The target is a cerato-platanin, a small secreted protein from the fungus Schizopora paradoxa, and the binder is a nanobody.

Target sequence: MKLLVTLSMLTLAGFCLAQNTTGVVSDTRYDQKDLSLGQVDCTILESDGFITLGGAPAFPFIGGVPAITLGDDPLCGTCWELNFEGTVVNIFAVDAGIGHVFHITTEAMTALTGNSTVQSVTATFRQVSSSVCPS

Starting nanobody: QVQLQESGGGLVQPGGSLRLSCAASGSISSNYLMGWYRQAPGKQREPVAISYSDSFAFYAEPVKGRFTISRDNAQNKVYLQMNSLKPEDTAVYYCWLFDFSRYSDSWGQGTQVTVSS

A model of the two together, with the target as the first chain:
Amino acid sequence: MKLLVTLSMLTLAGFCLAQNTTGVVSDTRYDQKDLSLGQVDCTILESDGFITLGGAPAFPFIGGVPAITLGDDPLCGTCWELNFEGTVVNIFAVDAGIGHVFHITTEAMTALTGNSTVQSVTATFRQVSSSVCPS
Amino acid sequence: QVQLQESGGGLVQPGGSLRLSCAASGSISSNYLMGWYRQAPGKQREPVAISYSDSFAFYAEPVKGRFTISRDNAQNKVYLQMNSLKPEDTAVYYCWLFDFSRYSDSWGQGTQVTVSS
């Protein structure tokens, strides 16, 4: 007959969010389908055969991404999954993300949130295969 | 036009704490980003912490777990609580605001933080 001593450990279950979360903002600059690629950081994409944001096959699911830091970054034209409360939207990268957040079209934000009045959310994100975004 | 006024910099020993404050005034839309950048001597200006909403902030890797940004939207203020300060944190700290309606940023004058024994 042995008494079990229960050690009550108060664990602070501080669930450190993975470093795959960031801000996502709607930015009406990217709603401008006639905006020239020469006015965004990913000018290299002109060699892929489109010269405006609206010419991108993925439009309106495009935007600036925080991982892009310089013009003609190797990450230009990559595909990024955003997940907000279980809803997934895939963003084709055409630009850097001012303030280290995703800047997406109004339509992409509405698809992500289900609410056309939402201007910003926190979402999880990851790079996915480029084949996931229309090309 | 947005004006940014920083306060709270100074000299502190390693392991110490400082709290920076920044107040934004002028014509500010309801849709803006606000945060902190820093520049050490001989280095490029780099982001430190950026607040997007009441519930999320970006933190640069060297400051994660030590610095906390908070935002008072009613007063258009942002704060940076800096704990466990290291000599590597020595820099001029700049308040930064990006206003979506103007599509432009604004910078404070900067406040010096020096971490030295």
């Amino acid at each position: 007959m042995k008494l079990l001593v229960t050690l009550s450990m108060l664990t602070l279950a501080g669930f450190c969010l993975a470093q795959n979360t960031t801000g996502v903002v709607s930015d009406t600059r990217y709603d401008q389908k006639d905006l020239s690629l020469g006015q965004v950081d990913c000018t290299i994409l002109e060699s892929d055969g489109f010269i405006t944001l609206g010419g991108a096959p993925a439009f309106p699911f495009i935007g600036g991404v925080p991982a892009i830091t310089l013009g003609d970054d190797p990450l230009c034209g990559t595909c990024w999954e955003l997940n907000f409360e279980g809803t997934v939207v895939n963003i084709f990268a055409v630009d850097a993300g001012i303030g280290h957040v995703f800047h997406i079209t109004t339509e992409a934000m509405t698809a992500l949130t289900g609410n056309s009045t939402v201007q910003s959310v926190t979402a999880t994100f990851r790079q996915v295969s480029s084949s996931v975004c229309p090309s | 036009q947005v004006q940014l006024q920083e306060s709270g910099g100074g000299l502190v020993q390693p392991g110490g704490s400082l709290r920076l404050s920044c107040a934004a005034s002028g014509s500010i839309s309801s849709n803006y980003l606000m945060g902190w950048y820093r520049q050490a001597p001989g280095k490029q200006r780099e982001p430190v912490a950026i607040s997007y909403s009441d519930s999320f902030a970006f933190y640069a890797e060297p400051v994660k777990g030590r610095f906390t940004i908070s935002r008072d939207n009613a007063q258009n203020k942002v704060y940076l609580q800096m704990n466990s300060l290291k000599p590597e944190d020595t820099a001029v700290y700049y308040c930064w605001l990006f206003d979506f309606s103007r599509y432009s940023d604004s910078w404070g004058q900067g406040t010096q933080v020096t971490v030295s024994s």

The site spans target residues Thr22 to Gln32, Ile98 to His103 and Gln119 to Thr122, a mix of strands, loops and a little helix. Numbering runs sequentially along each chain, with no antibody scheme. All structures and outcomes here are computed, and none has been checked by experiment.

Step 1 introduces L33N in CDR1 and Y103F in CDR3, and is predicted to be very damaging. In the starting design, Leu33 grazes the target's Val25, Ile98, Gly99 and Val101, while Tyr103 hydrogen-bonds to target Asp27 and lies against Arg29 and Ile98. The variant has no reliable pose. Either the polar amide near greasy residues or the missing hydroxyl could be responsible.

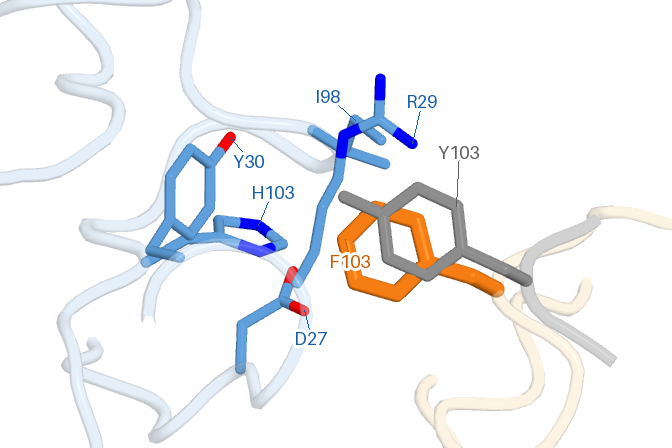
Y103F laid onto the earlier pose, with the old side chain gray, the new one orange, and target residues including Asp27, Arg29 and Ile98 blue. The close-ups each come from a single predicted structure, whose polar contacts are dashed; the text goes by what most predictions agree on, which may be fewer bonds.

With S53D in CDR2, step 2 improves the modelled interface. Neither serine nor aspartate makes a steady contact with the target here, so contacts do not explain the gain. This variant becomes the template, the best design so far, on which further mutations are made.

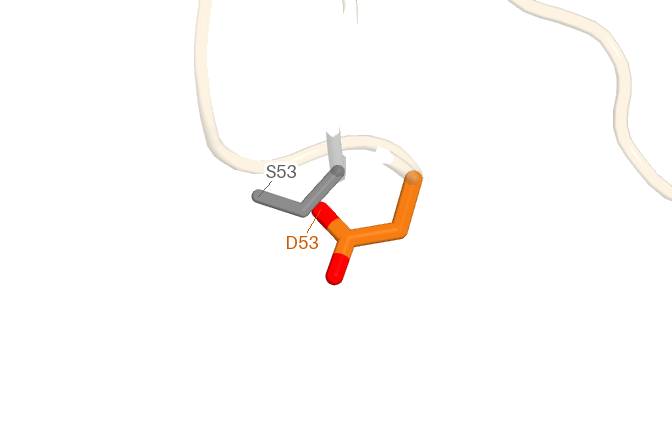
S53D, with the old binder laid onto the new pose and no target residue close enough to draw.

Step 3 tries F58A in CDR2, and the modelled interaction gets weaker. The phenylalanine rests against target His100, whereas alanine only brushes Thr22, Gly23 and Val101. The binder's Tyr37 gains a hydrogen bond to target His100, and its Phe56 settles against target Val25 and Val121, but these apparently do not compensate. Phe58 stays.

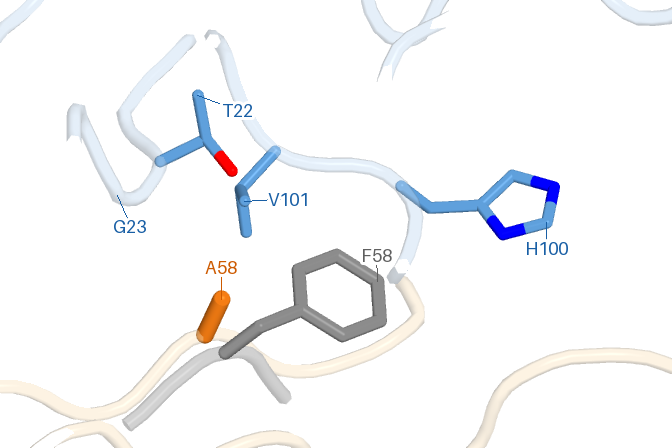
F58A with target Thr22, Gly23, His100 and Val101.

Step 4 pairs F56L in CDR2 with F98Y in CDR3, which is predicted to be advantageous. Phe56 hardly reaches target Thr122, while leucine sits against Val121. Tyr98 keeps the old ring's contact with target Ile98, adds His103 and hydrogen-bonds to Asp27, a natural partner for a hydroxyl.

The pose also shifts. Framework Tyr37 now bonds to the backbone of target Gly99, the binder's Tyr52 trades packing with target Val25 and Ser120 for Gly23 and Val101, and its Phe100 leaves target His103. Neither mutation can take sole credit, and both enter the template.

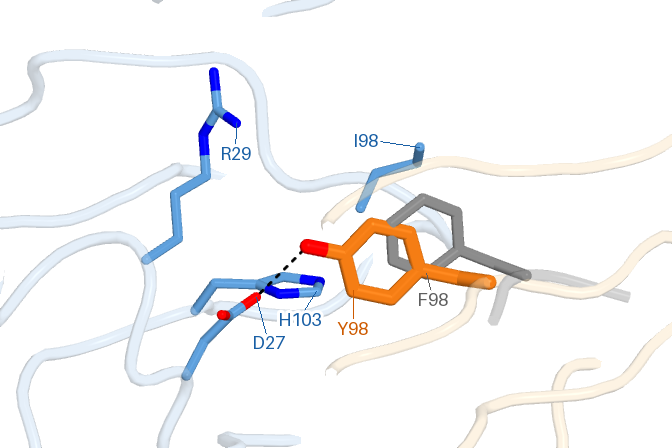
F98Y with target Asp27, Arg29, Ile98 and His103.

In step 5, L33F and Y98F make the modelled interface deteriorate sharply. Phe33 presses against target Val25 and Val101, which leucine only skims. Phe98 retains target Ile98 but loses Asp27 and His103. Neighbours rearrange, with the binder's Tyr37 giving up its bond to target Gly99 and Tyr52 taking one there instead. The lost hydroxyl may matter, as may the extra bulk at position 33. The template is unchanged.

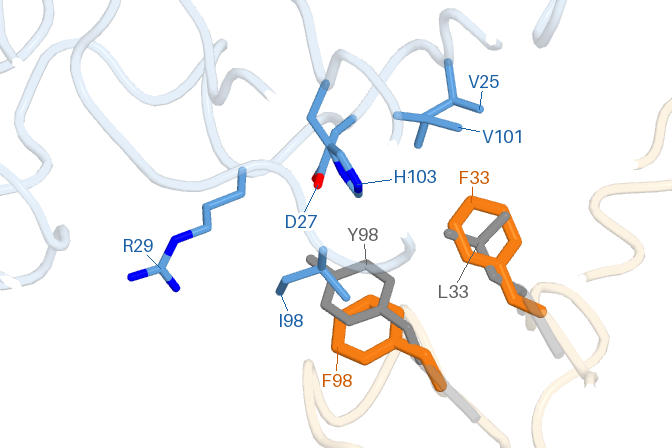
L33F and Y98F with target Val25, Asp27, Ile98, Val101 and His103.

Step 6, Y52W with D53T in CDR2, is predicted to be damaging. In the template, Tyr52 hydrogen-bonds to target Thr122 and, through its backbone, to Ser120, which Asp53 now bonds to as well. Tryptophan spreads over target Thr22, Gly23, His100 and Val101 and bonds to the Gly99 backbone, but the earlier bonds disappear, and Thr53 is left just grazing Ser120. The broader ring does not rescue the pair, and both are dropped.

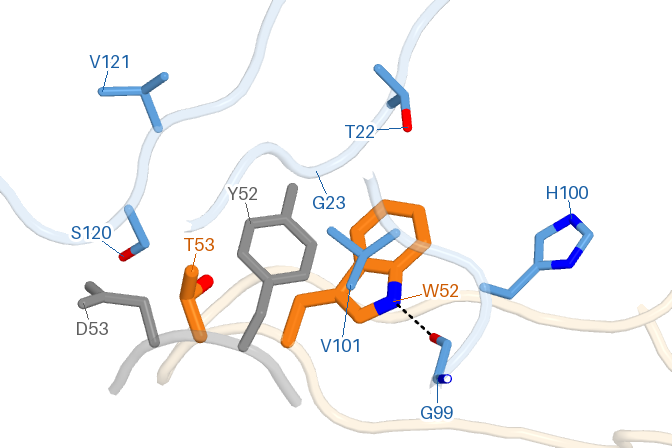
Y52W and D53T with target Thr22, Gly23, Gly99, His100, Val101 and Ser120.

Y103R and D105K, both in CDR3, make up step 7, and the modelled interaction gets much weaker. The template's Tyr103 lies along target Thr28 and Arg29, hydrogen-bonding to the threonine, and its Asp105 touches target Ile98. The variant cannot be placed with confidence. Added positive charge near the target's Arg29 is a plausible problem, as is losing the ring.

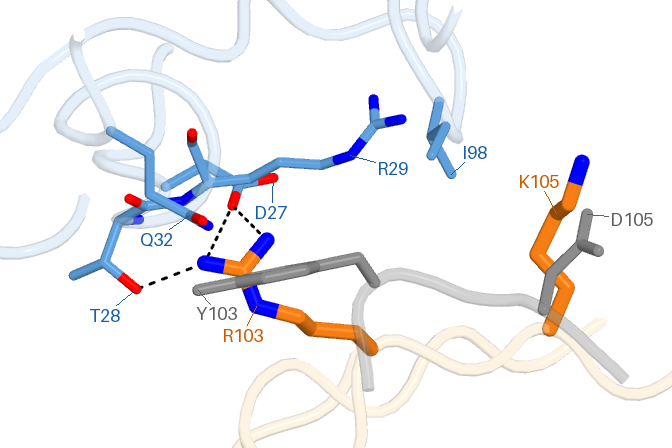
Y103R and D105K with target Asp27, Thr28, Arg29 and Ile98.

Step 8 makes the single CDR3 mutation F100N, predicted to be highly damaging. Phenylalanine covers target Val25 and Asp27. Asn100 stays by Asp27 and forms hydrogen bonds to His103 and, through its backbone, to Thr28, but it lets go of Val25. The binder's Asn31 and Leu33 gain contacts, while its Tyr37 loses the bond to target Gly99. The likely lesson is that new hydrogen bonds, which must compete with water, do not replace this ring's nonpolar cover. Phe100 remains.

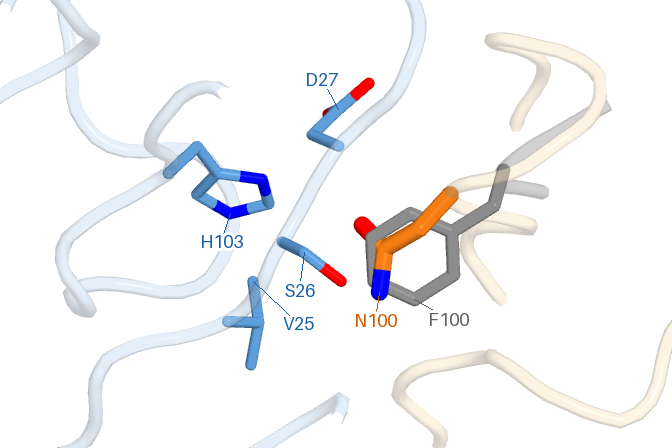
F100N with target Val25, Ser26, Asp27 and His103.

Step 9 combines L33F with D53N, and the modelled interface deteriorates badly. Phe33 leans on target Val25, and Asn53 preserves the hydrogen bond to Ser120. The binder's Leu56 gains contact with target Ser120, but its Tyr52 loses the bond to Thr122. Both poor Phe33 variants lose that bond, which casts suspicion on the larger ring, although the missing charge at position 53 could contribute here. Neither is kept.

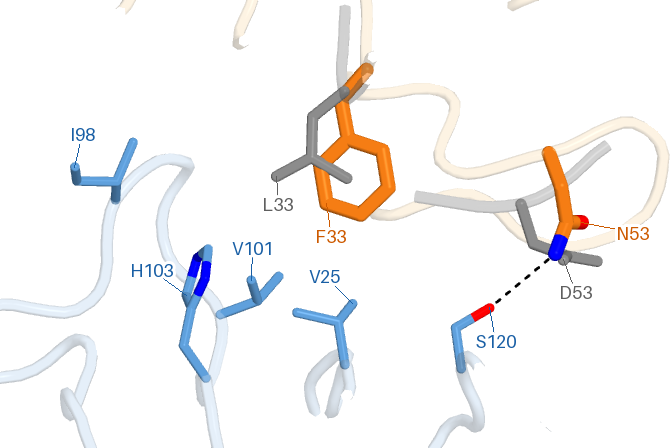
L33F and D53N with target Val25, Val101, His103 and Ser120.

For step 10, Y98L alone makes the modelled interaction far weaker. No dependable pose remains to inspect. Leucine is hydrophobic enough to suit target Ile98, but has neither a flat ring for His103 nor a hydroxyl for Asp27, suggesting that greasiness alone is insufficient.

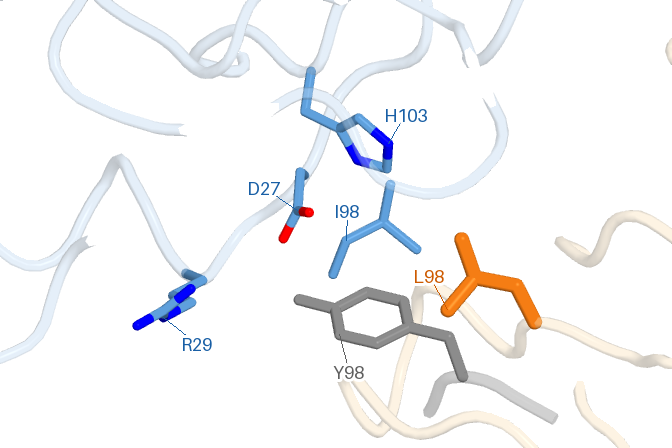
Y98L with target Asp27, Arg29, Ile98 and His103.

Step 11 brings N31T in CDR1 together with Y98R, and is predicted to be severely damaging. Asn31 has only a glancing contact with target Gln119, so the loss of Tyr98 is the likelier cause, though it is not isolated. Arginine could in principle pair with target Asp27, but it would also sit near Arg29, and no credible pose emerges.

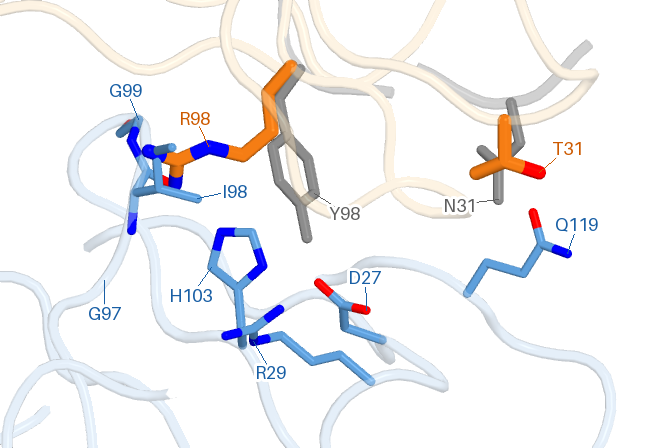
Y98R and N31T laid onto the earlier pose, with target Asp27, Arg29, Ile98, His103 and Gln119.

In step 12, Y52L and F58S in CDR2 are predicted to be tolerated, with about the same result as the template. Leu52 keeps target Gly23 but loses Val101 and the bonds to Ser120 and Thr122. Ser58 leaves target His100, and the binder's Ile50 slips off Gly99. The contacts do not explain why this costs so little. Evidently neither aromatic is indispensable, despite the result for F58A. With no gain, the template stands.

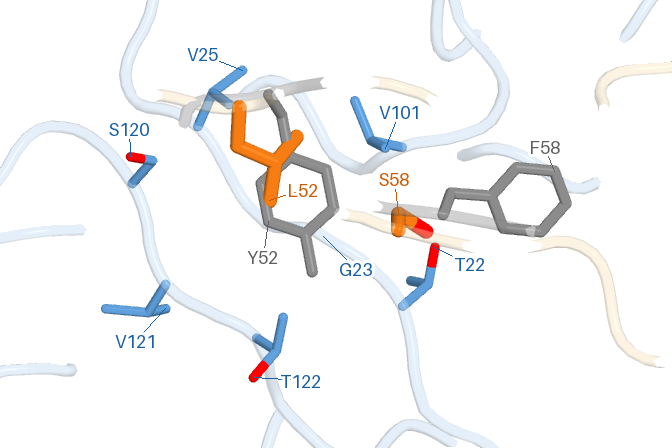
Y52L and F58S with target Thr22, Gly23, Val101, Ser120 and Thr122.

Step 13 is Y103Q, and the modelled interface deteriorates greatly. Glutamine can form hydrogen bonds, but lacks the flat face that tyrosine lays against target Thr28 and Arg29. The variant has no trustworthy pose, which suggests that polarity alone cannot do this job.

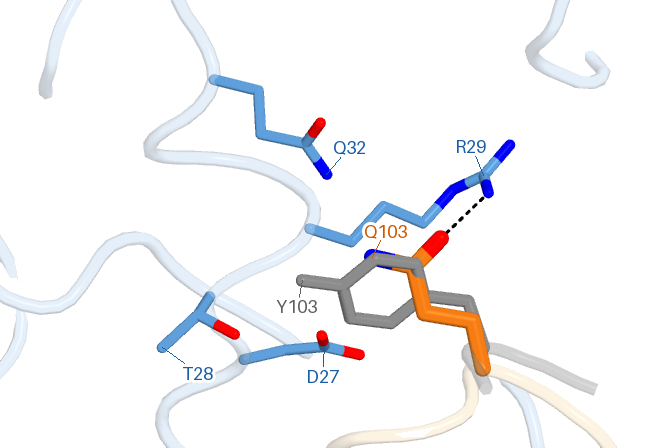
Y103Q with target Asp27, Thr28, Arg29 and Gln32.

With I50L and F58A in CDR2, step 14 makes the modelled interaction much weaker. The template's Ile50 sits against target Gly99 and its Phe58 against His100, and the variant finds no convincing placement. F58A alone was milder, though on an earlier template, so altered branching at position 50 may fit poorly against the exposed glycine backbone.

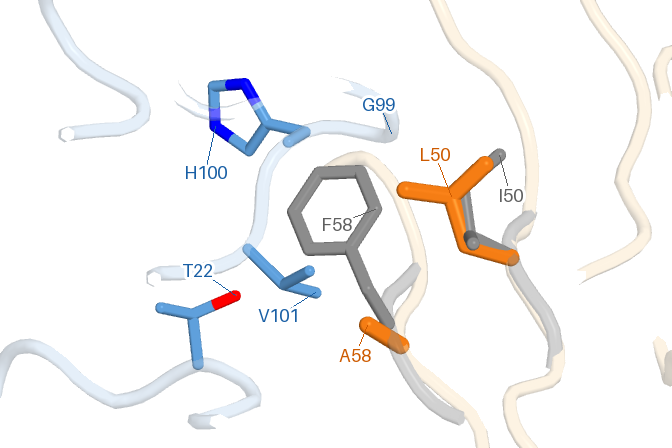
F58A and I50L laid onto the earlier pose, with target Thr22, Gly99, His100 and Val101.

Step 15 tests Y98V, which is predicted to be strongly damaging. Again the pose is unresolved. Valine is probably too short to span target Ile98 and His103, and it has nothing to offer Asp27.

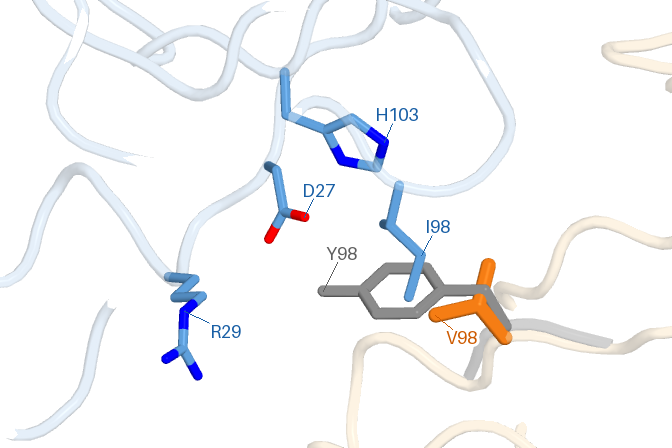
Y98V laid onto the earlier pose, with target Asp27, Arg29, Ile98 and His103.

In step 16, Y98P and Y103S cause the modelled interface to deteriorate steeply, leaving no reliable pose. Both CDR3 rings facing the target's Asp27 to Arg29 stretch are removed, and proline may also distort the binder's backbone. These effects cannot be separated.

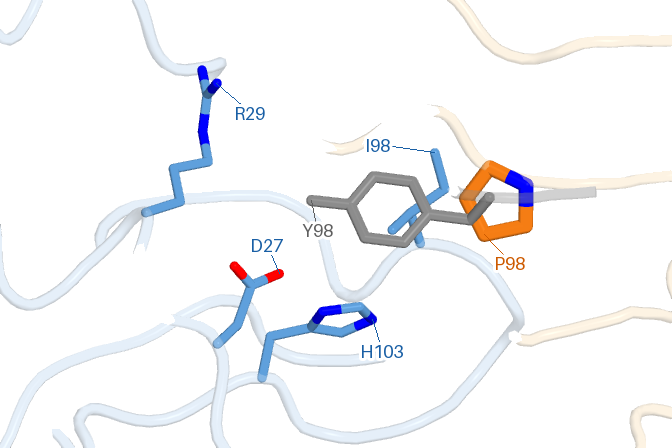
Y98P laid onto the earlier pose, with target Asp27, Arg29, Ile98 and His103.

The best design is the template from step 4, carrying S53D, F56L and F98Y. Its modelled interface is confident and far better than the starting one.

Final nanobody: QVQLQESGGGLVQPGGSLRLSCAASGSISSNYLMGWYRQAPGKQREPVAISYDDSLAFYAEPVKGRFTISRDNAQNKVYLQMNSLKPEDTAVYYCWLYDFSRYSDSWGQGTQVTVSS

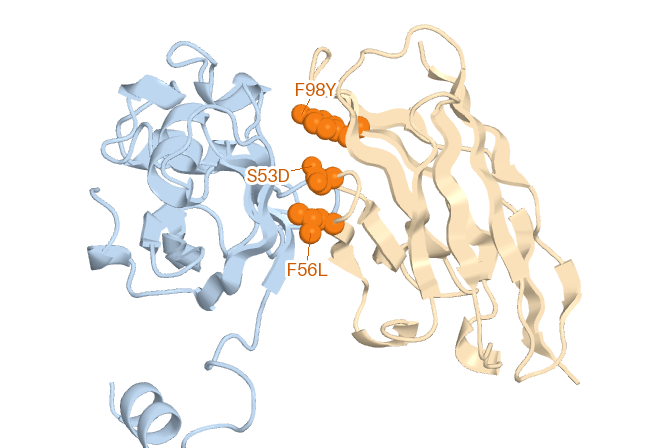
The final complex, with the target pale blue, the binder pale orange and the side chains that differ from the start as orange spheres.

Above all, the predictions favor aromatic side chains in CDR3. They favor tyrosine at binder position 98, covering target Ile98 and His103 while bonding to Asp27, phenylalanine at 100 over target Val25 and Asp27, and tyrosine at 103 along target Thr28 and Arg29. The binder's Trp96 also covers target Ile98 and Gly99, and its Tyr37 and Pro47 meet target Gly99 and His100, though none of these was varied.

CDR2 appears more flexible. Aspartate at 53 near target Ser120 and leucine at 56 against target Val121 belong to the favored design, while positions 52 and 58 accept leucine and serine as a pair. Leu33 and Ile50 are best left alone, although that evidence comes only from paired mutations. The predictions argue against swapping the CDR3 rings for aliphatic or polar side chains, adding positive charge near target Arg29, and assuming that more bulk or more hydrogen bonds will improve the fit.